Mutations in a minibinder against a polymer-forming cytoskeletal protein

The target was the polymer-forming cytoskeletal protein from Alphaproteobacteria bacterium.

Target sequence: MGAPERQKDTRRMLTVGADILLKGEIATCDRLVIEGKVDATLNDVVTVEIAESGSFKGNATIENAEISGLFEGDLVVRGRLVINATGKVRGKITYGEIEIARGGELTGEIKIISAAGTGYQTRGNREKSREEKEKVAA

Starting binder: SKYREITLNLDKFSPFIIEEKDGKVYITFSDEDWKKVLENPDEFKQPNAKVYFDEENKIVIIEFLD

Computed backbone of the complex, before any changes:
Amino acid sequence: MGAPERQKDTRRMLTVGADILLKGEIATCDRLVIEGKVDATLNDVVTVEIAESGSFKGNATIENAEISGLFEGDLVVRGRLVINATGKVRGKITYGEIEIARGGELTGEIKIISAAGTGYQTRGNREKSREEKEKVAA
Amino acid sequence: SKYREITLNLDKFSPFIIEEKDGKVYITFSDEDWKKVLENPDEFKQPNAKVYFDEENKIVIIEFLD
Repeated sequence: MGAPERQKDTRRMLTVGADILLKGEIATCDRLVIEGKVDATLNDVVTVEIAESGSFKGNATIENAEISGLFEGDLVVRGRLVINATGKVRGKITYGEIEIARGGELTGEIKIISAAGTGYQTRGNREKSREEKEKVAA
Repeated sequence: SKYREITLNLDKFSPFIIEEKDGKVYITFSDEDWKKVLENPDEFKQPNAKVYFDEENKIVIIEFLD
């Protein structure tokens, strides 16, 4: 319950509210929650969550992302990219792992980060296209 | 549009929340950052706006003149 939050307070967490358009640059952030609009460059951000009301435009290099709103631009997610049912991601997208819920959209130039030992290159998909674990639209 | 636009360089600061209410933008900081905020007040200037510093709550308030 009322734990002092000291552990959480040492993390760099930022929420951008729904009626804000934030322009600028955000470097080195642990968790960024976007409920409004951000037009910026994100460098070395660990986790980004774009709420259904939120949108991001620009360049982002992130470890993990969960997107329920709109992302437009260049996105590099070194770890896991999750696109929820309302999420729309457009642009040049590179990711380590991806999960797209039914209804989510991913459009543009899409690449998989080739981890050492993954084996498949550039074309992560093979001809086994099922389910729609991969919704590549252009 | 309906968004209140601000431009910030957050390389030096770690605010918790940036939100709009009643035509003003509120940026909430930790006690740890507040001294740095007061030492760099020009970082929060915006076109056509006044900037206020709420020491009690550690909030920078930006009031737009429109």

Every structure and binding outcome here was a computed prediction, with no experimental measurement behind it.

1. L8→W and I18→E were made in the starting binder, the first template. L8 had packed against target L22, and I18 against target L14, I20 and L22. For this mutant, predicted binding strength shrank sharply. No reliable complex emerged. Extra bulk or a buried charge could have disrupted the hydrophobic patch, but the effects were not separable.

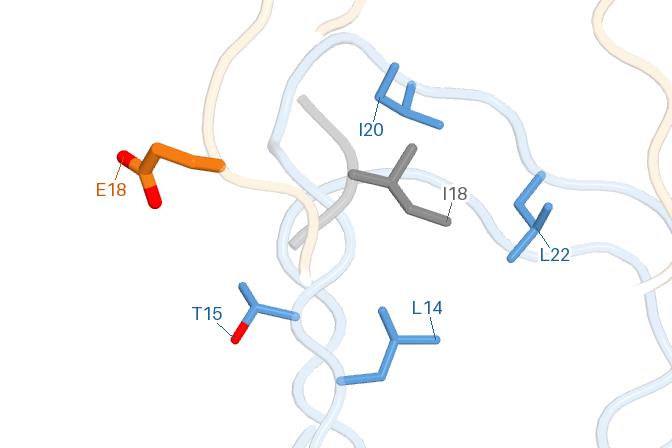
I18→E laid onto the template's pose, with the old side chain gray, the new one orange and target L14, T15, I20 and L22 blue. In every panel, a dashed line is a polar contact in that particular model; the text goes by what most predictions agree on, which may be fewer bonds.

2. F16→T changed a residue in the binder's second strand whose backbone hydrogen-bonded to target T15. Versus the template, the mutant was predicted to bind about equally well, and it was not kept. The backbone bond survived, suggesting that the aromatic ring was dispensable.

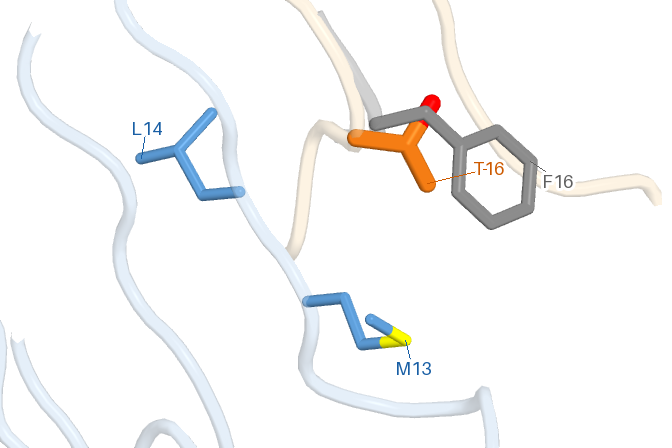
F16→T beside target M13 and L14.

3. E5→A was combined with I17→S. Binder E5 had lain against target L21 and K23, forming a salt bridge with the lysine, while I17 had rested on target T15. The mutant was expected to bind less avidly than the template. A5 retained only the L21 contact, and S17 merely grazed target L14 and T15. Either loss could have contributed.

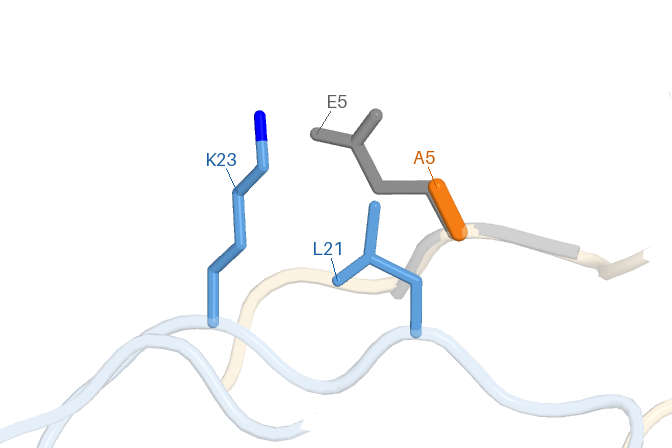
E5→A with target L21 and K23.

4. L8→W was made alone. This leucine in the binder's first strand had touched target L22 and shared a backbone hydrogen bond with target K23. Adding the mutation was predicted to make binding much weaker. The binder could not be placed with confidence, probably because the indole was too large for the space beside L22.

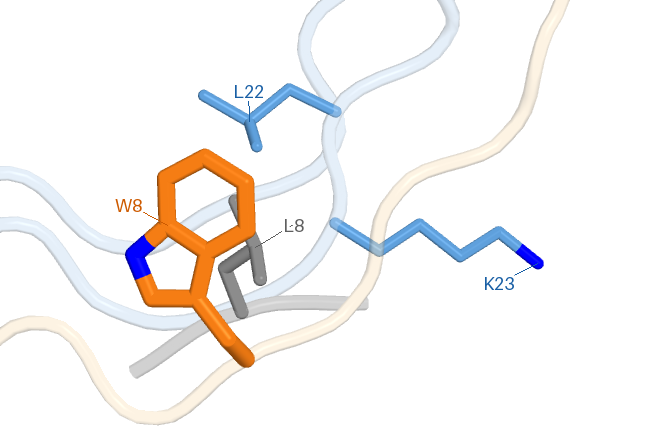
L8→W next to target L22 and K23.

5. E20→A removed a second-strand glutamate that had pressed against target D19, despite their like charges. Computed binding strength fell steeply. No dependable bound arrangement was found. Relieving repulsion would ordinarily help, so the contacts did not readily explain this result.

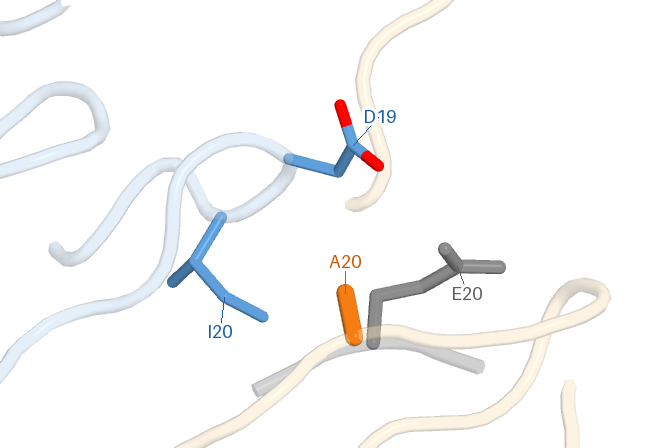
E20→A overlaid on the template's pose, near target D19 and I20.

6. R4→A came with E19→K. Binder R4 had paired through its backbone with target D19 and L21, while E19 had only brushed target I20. Versus the template, the mutant was predicted to bind far worse. It gave no credible complex. Alanine's lower strand propensity or the charge reversal might have unsettled the binder's strands.

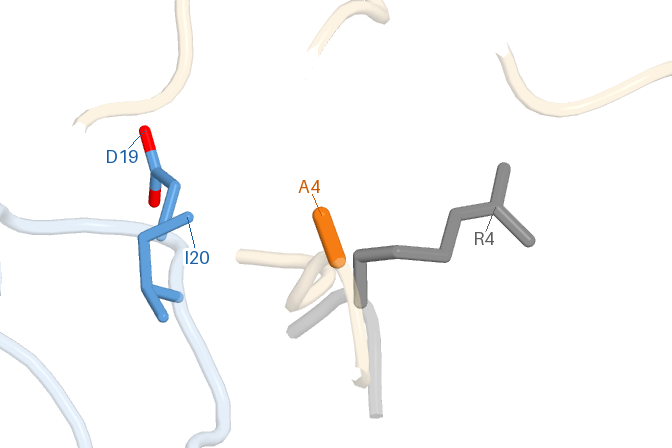
R4→A alongside target D19 and I20.

7. I6→L altered a first-strand residue that had packed against target I20 and L22, with backbone bonds to target L21 and K23. The mutant was expected to bind less avidly than the template. L6 kept those bonds and the I20 contact but lost L22, and binder T7 came away from K23. Isoleucine's β-branched shape apparently fitted better.

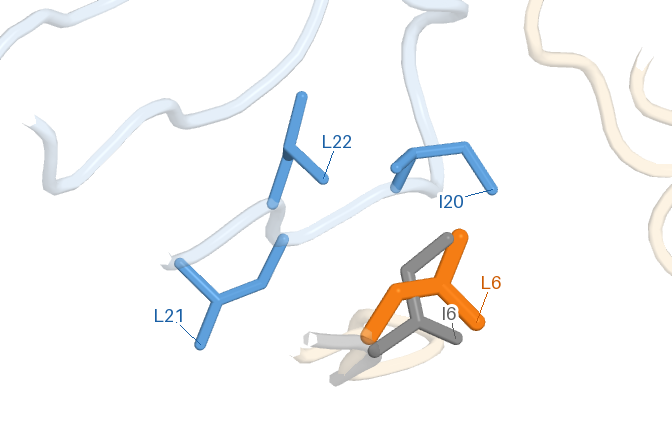
I6→L against target I20, L21 and L22.

8. I6→E replaced the same isoleucine, which sat on target I20 and L22. This mutation made predicted binding much weaker. The complex could no longer be modelled reliably, plausibly because a carboxylate would shed water among these nonpolar side chains without gaining a partner.

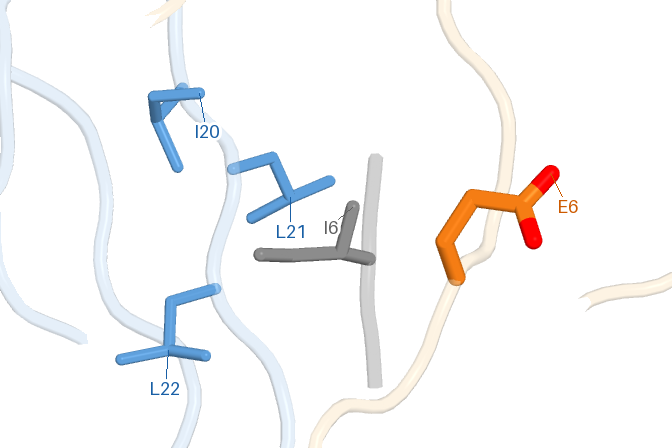
I6→E superimposed on the template's pose, with target I20, L21 and L22.

9. R4→K was paired with S14→I. Binder R4 had made backbone bonds to target D19 and L21, and loop residue S14 had touched target R12. For this mutant, predicted binding strength grew, and it became the template. K4 preserved the bonds, while I14 reached target L14 as well as R12. Binder L10 gained a backbone bond to target A27, and binder D11 no longer sat close to the like-charged target E25. Added hydrophobic packing was a plausible cause, though neither mutation was tested alone.

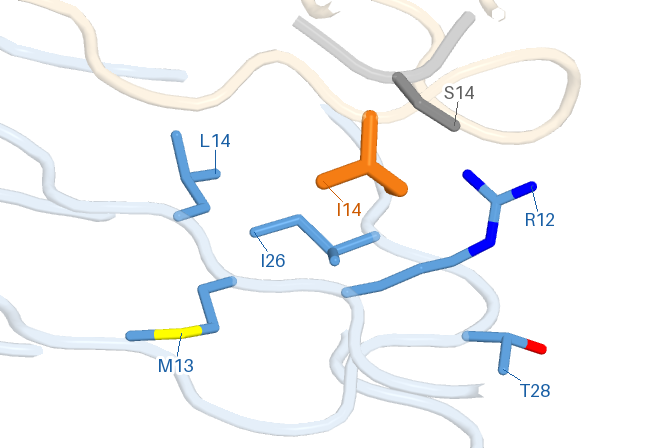
S14→I among target R12, M13, L14, I26 and T28.

10. P15→W replaced a binder loop proline that had rested on target L14. Versus the new template, the mutant bound far worse in the prediction. No trustworthy placement remained. The loop may have needed proline's rigidity, or lacked room for tryptophan.

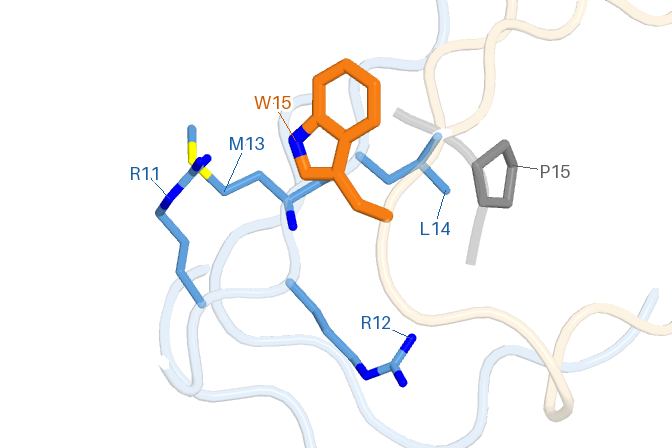
P15→W laid onto the template's pose, near target R11, R12, M13 and L14.

11. T7→I accompanied K58→A. Binder T7 had leaned on target K23, whereas K58, in the fifth strand, had no consistent target contact. The mutant was expected to bind much less avidly than the template. I7 scarcely reached K23, and the binder shifted. Its L10 lost backbone bonds to target E25 and A27, its P15 moved from target L14 to R12, and its F13 met target T28 and C29. The new packing apparently could not replace the strand pairing, though which mutation caused the shift was unresolved.

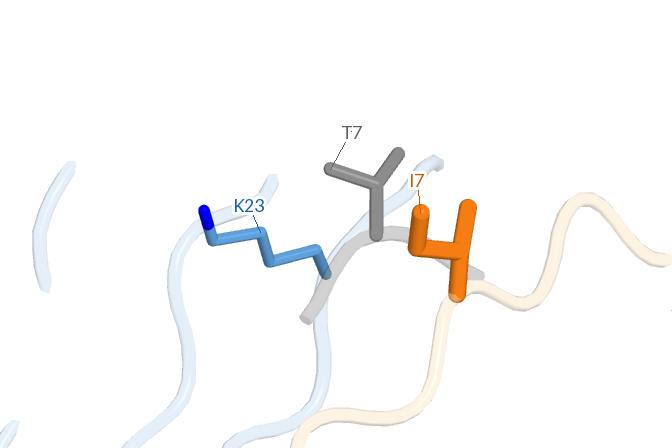
T7→I beside target K23.

12. L10→Y and D33→Q were introduced together. Binder L10 had packed against target I26 between its backbone bonds to E25 and A27, and helix residue D33 had formed a salt bridge with target R12. Adding the pair was predicted to weaken binding greatly. No convincing complex was obtained. Crowding by tyrosine and loss of the bridge were both possible causes.

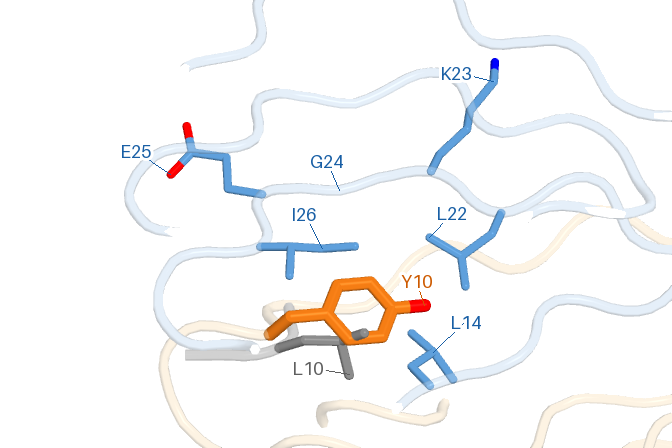
L10→Y with target L14, L22, K23, G24, E25 and I26.

13. D33→R reversed the charge of the binder aspartate paired with target R12. Predicted binding strength persisted at about the same level, and the template was unchanged. R33 now placed a positive charge near R12. The bridge therefore seemed to matter little, pointing to L10→Y as the likelier problem in the previous mutant.

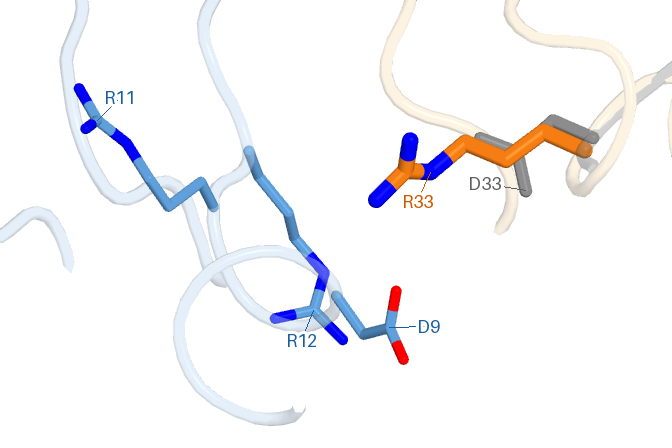
D33→R near target D9, R11 and R12.

14. D11→K was combined with I17→M. Binder D11 had lightly touched target A27, and I17 had lain against target T15. Versus the template, the mutant was predicted to bind far worse. M17 still met T15, but K11 had no lasting contact and the binder moved. Its F13 settled on target R12, L14 and C29, while its L10 lost the backbone pairing and its P15 left target L14. The charge reversal may have rearranged the loop, although methionine was not ruled out.

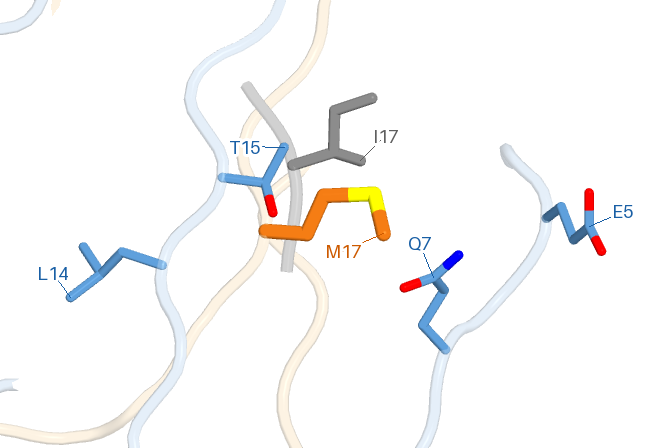
I17→M with target E5, Q7, L14 and T15.

15. F16→Q changed the binder phenylalanine whose backbone paired with target T15. The mutant was expected to bind more avidly than the template, and replaced it. Q16 made the same bond, so the contacts left the gain unexplained. Polarity alone seemed insufficient, since threonine had been roughly neutral in the starting binder.

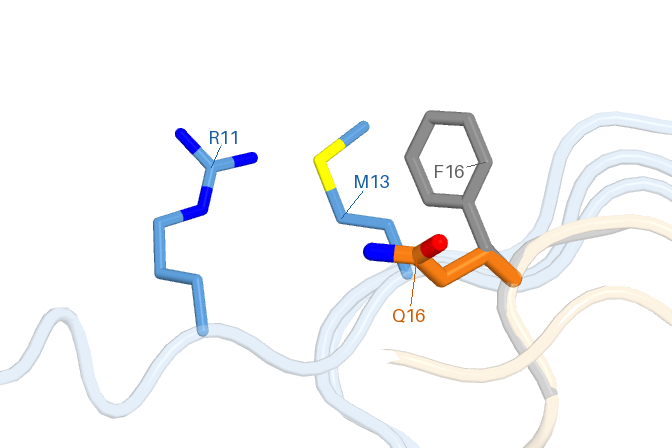
F16→Q beside target R11 and M13.

16. F13→I came with I17→L. In this template, binder F13 had no stable target contact, and I17 only skimmed target L14 and T15. Adding these mutations made predicted binding tighter, and both were carried forward. L17 packed against T15, I13 remained unengaged, and binder I14 lost a contact with target T28. Leucine may have fitted better, or removing the ring may have disfavored the shifted arrangements in which F13 met the target.

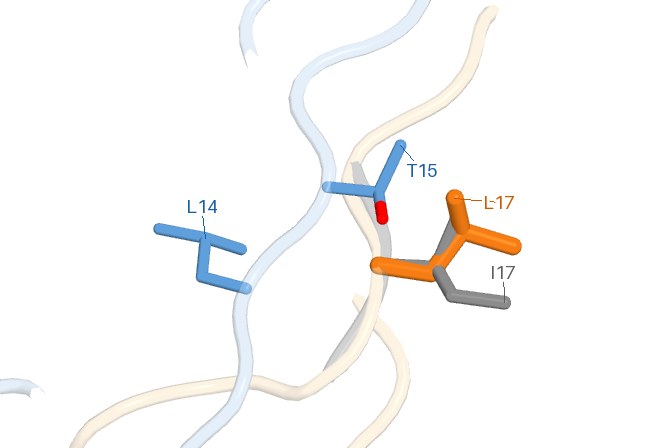
I17→L against target L14 and T15.

17. K2→T was paired with I18→A. Binder K2 had no regular partner, whereas I18 had nestled among target L14, I20 and L22. For this mutant, computed binding strength dropped sharply. T2 just grazed target D19. A18 kept its backbone bonds to target T15 and G17 but lost its packing, although binder I6 picked up target I20. A gap in the hydrophobic cluster was the likeliest cause, though I18→A was not isolated.

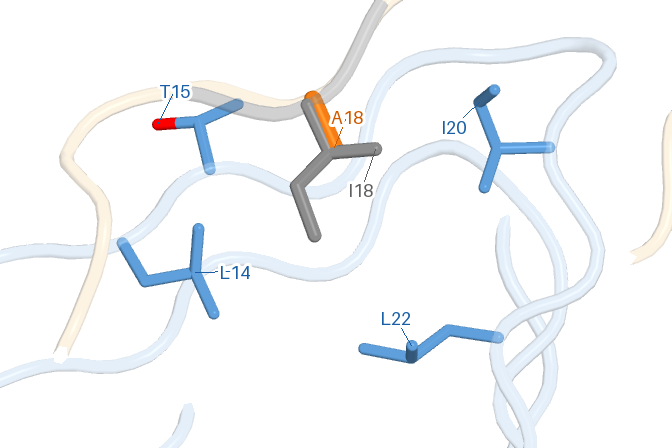
I18→A among target L14, T15, I20 and L22.

18. L8→K accompanied E19→H. Binder L8 had covered target L22, with backbone bonds to target K23 and E25, and E19 had hardly touched target I20. Versus the template, the mutant was predicted to bind far worse. No well-defined complex resulted. A charge against L22 probably cost the most, but histidine could have contributed.

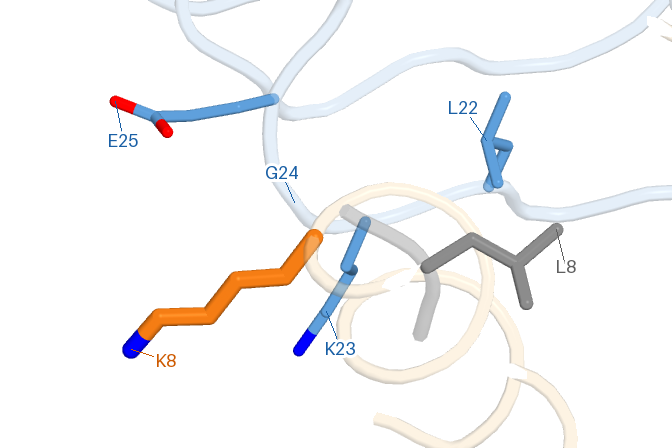
L8→K overlaid on the template's pose, with target L22, K23, G24 and E25.

The best design was mutant 16, carrying R4→K, F13→I, S14→I, F16→Q and I17→L. It was predicted to bind far better than the starting binder, with a confidently modelled interface.

Final binder: SKYKEITLNLDKIIPQLIEEKDGKVYITFSDEDWKKVLENPDEFKQPNAKVYFDEENKIVIIEFLD

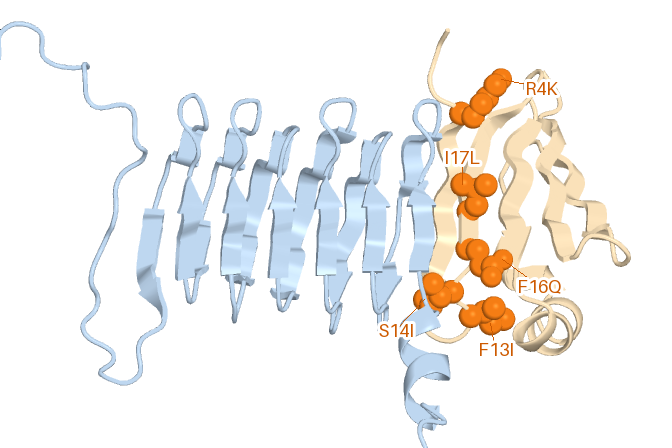
The whole final complex, with the target pale blue, the binder pale orange and side chains that differ from the start as orange spheres.

The predictions favored a binder that paired its strands with two stretches of target backbone. Binder K4, I6, L8 and L10 hydrogen-bonded along target D19 to A27, while binder Q16 and I18 paired with target T15 and G17. Closely fitting aliphatic side chains covered target L14, I20, L22 and I26: isoleucine at binder positions 6 and 18, leucine at 8 and 10, proline at 15 and valine at 25.

Around that core, the predictions favored glutamine at binder position 16 and, as pairs, K4 with I14 and I13 with L17. They also supported keeping binder E20 and, less certainly, D11 in the binder's loop and E5 and T7 against target K23. Binder position 33 tolerated either charge. The changes to avoid were those that put charges, large aromatic rings or gaps into the hydrophobic core, or pulled binder L10 out of its backbone pairing.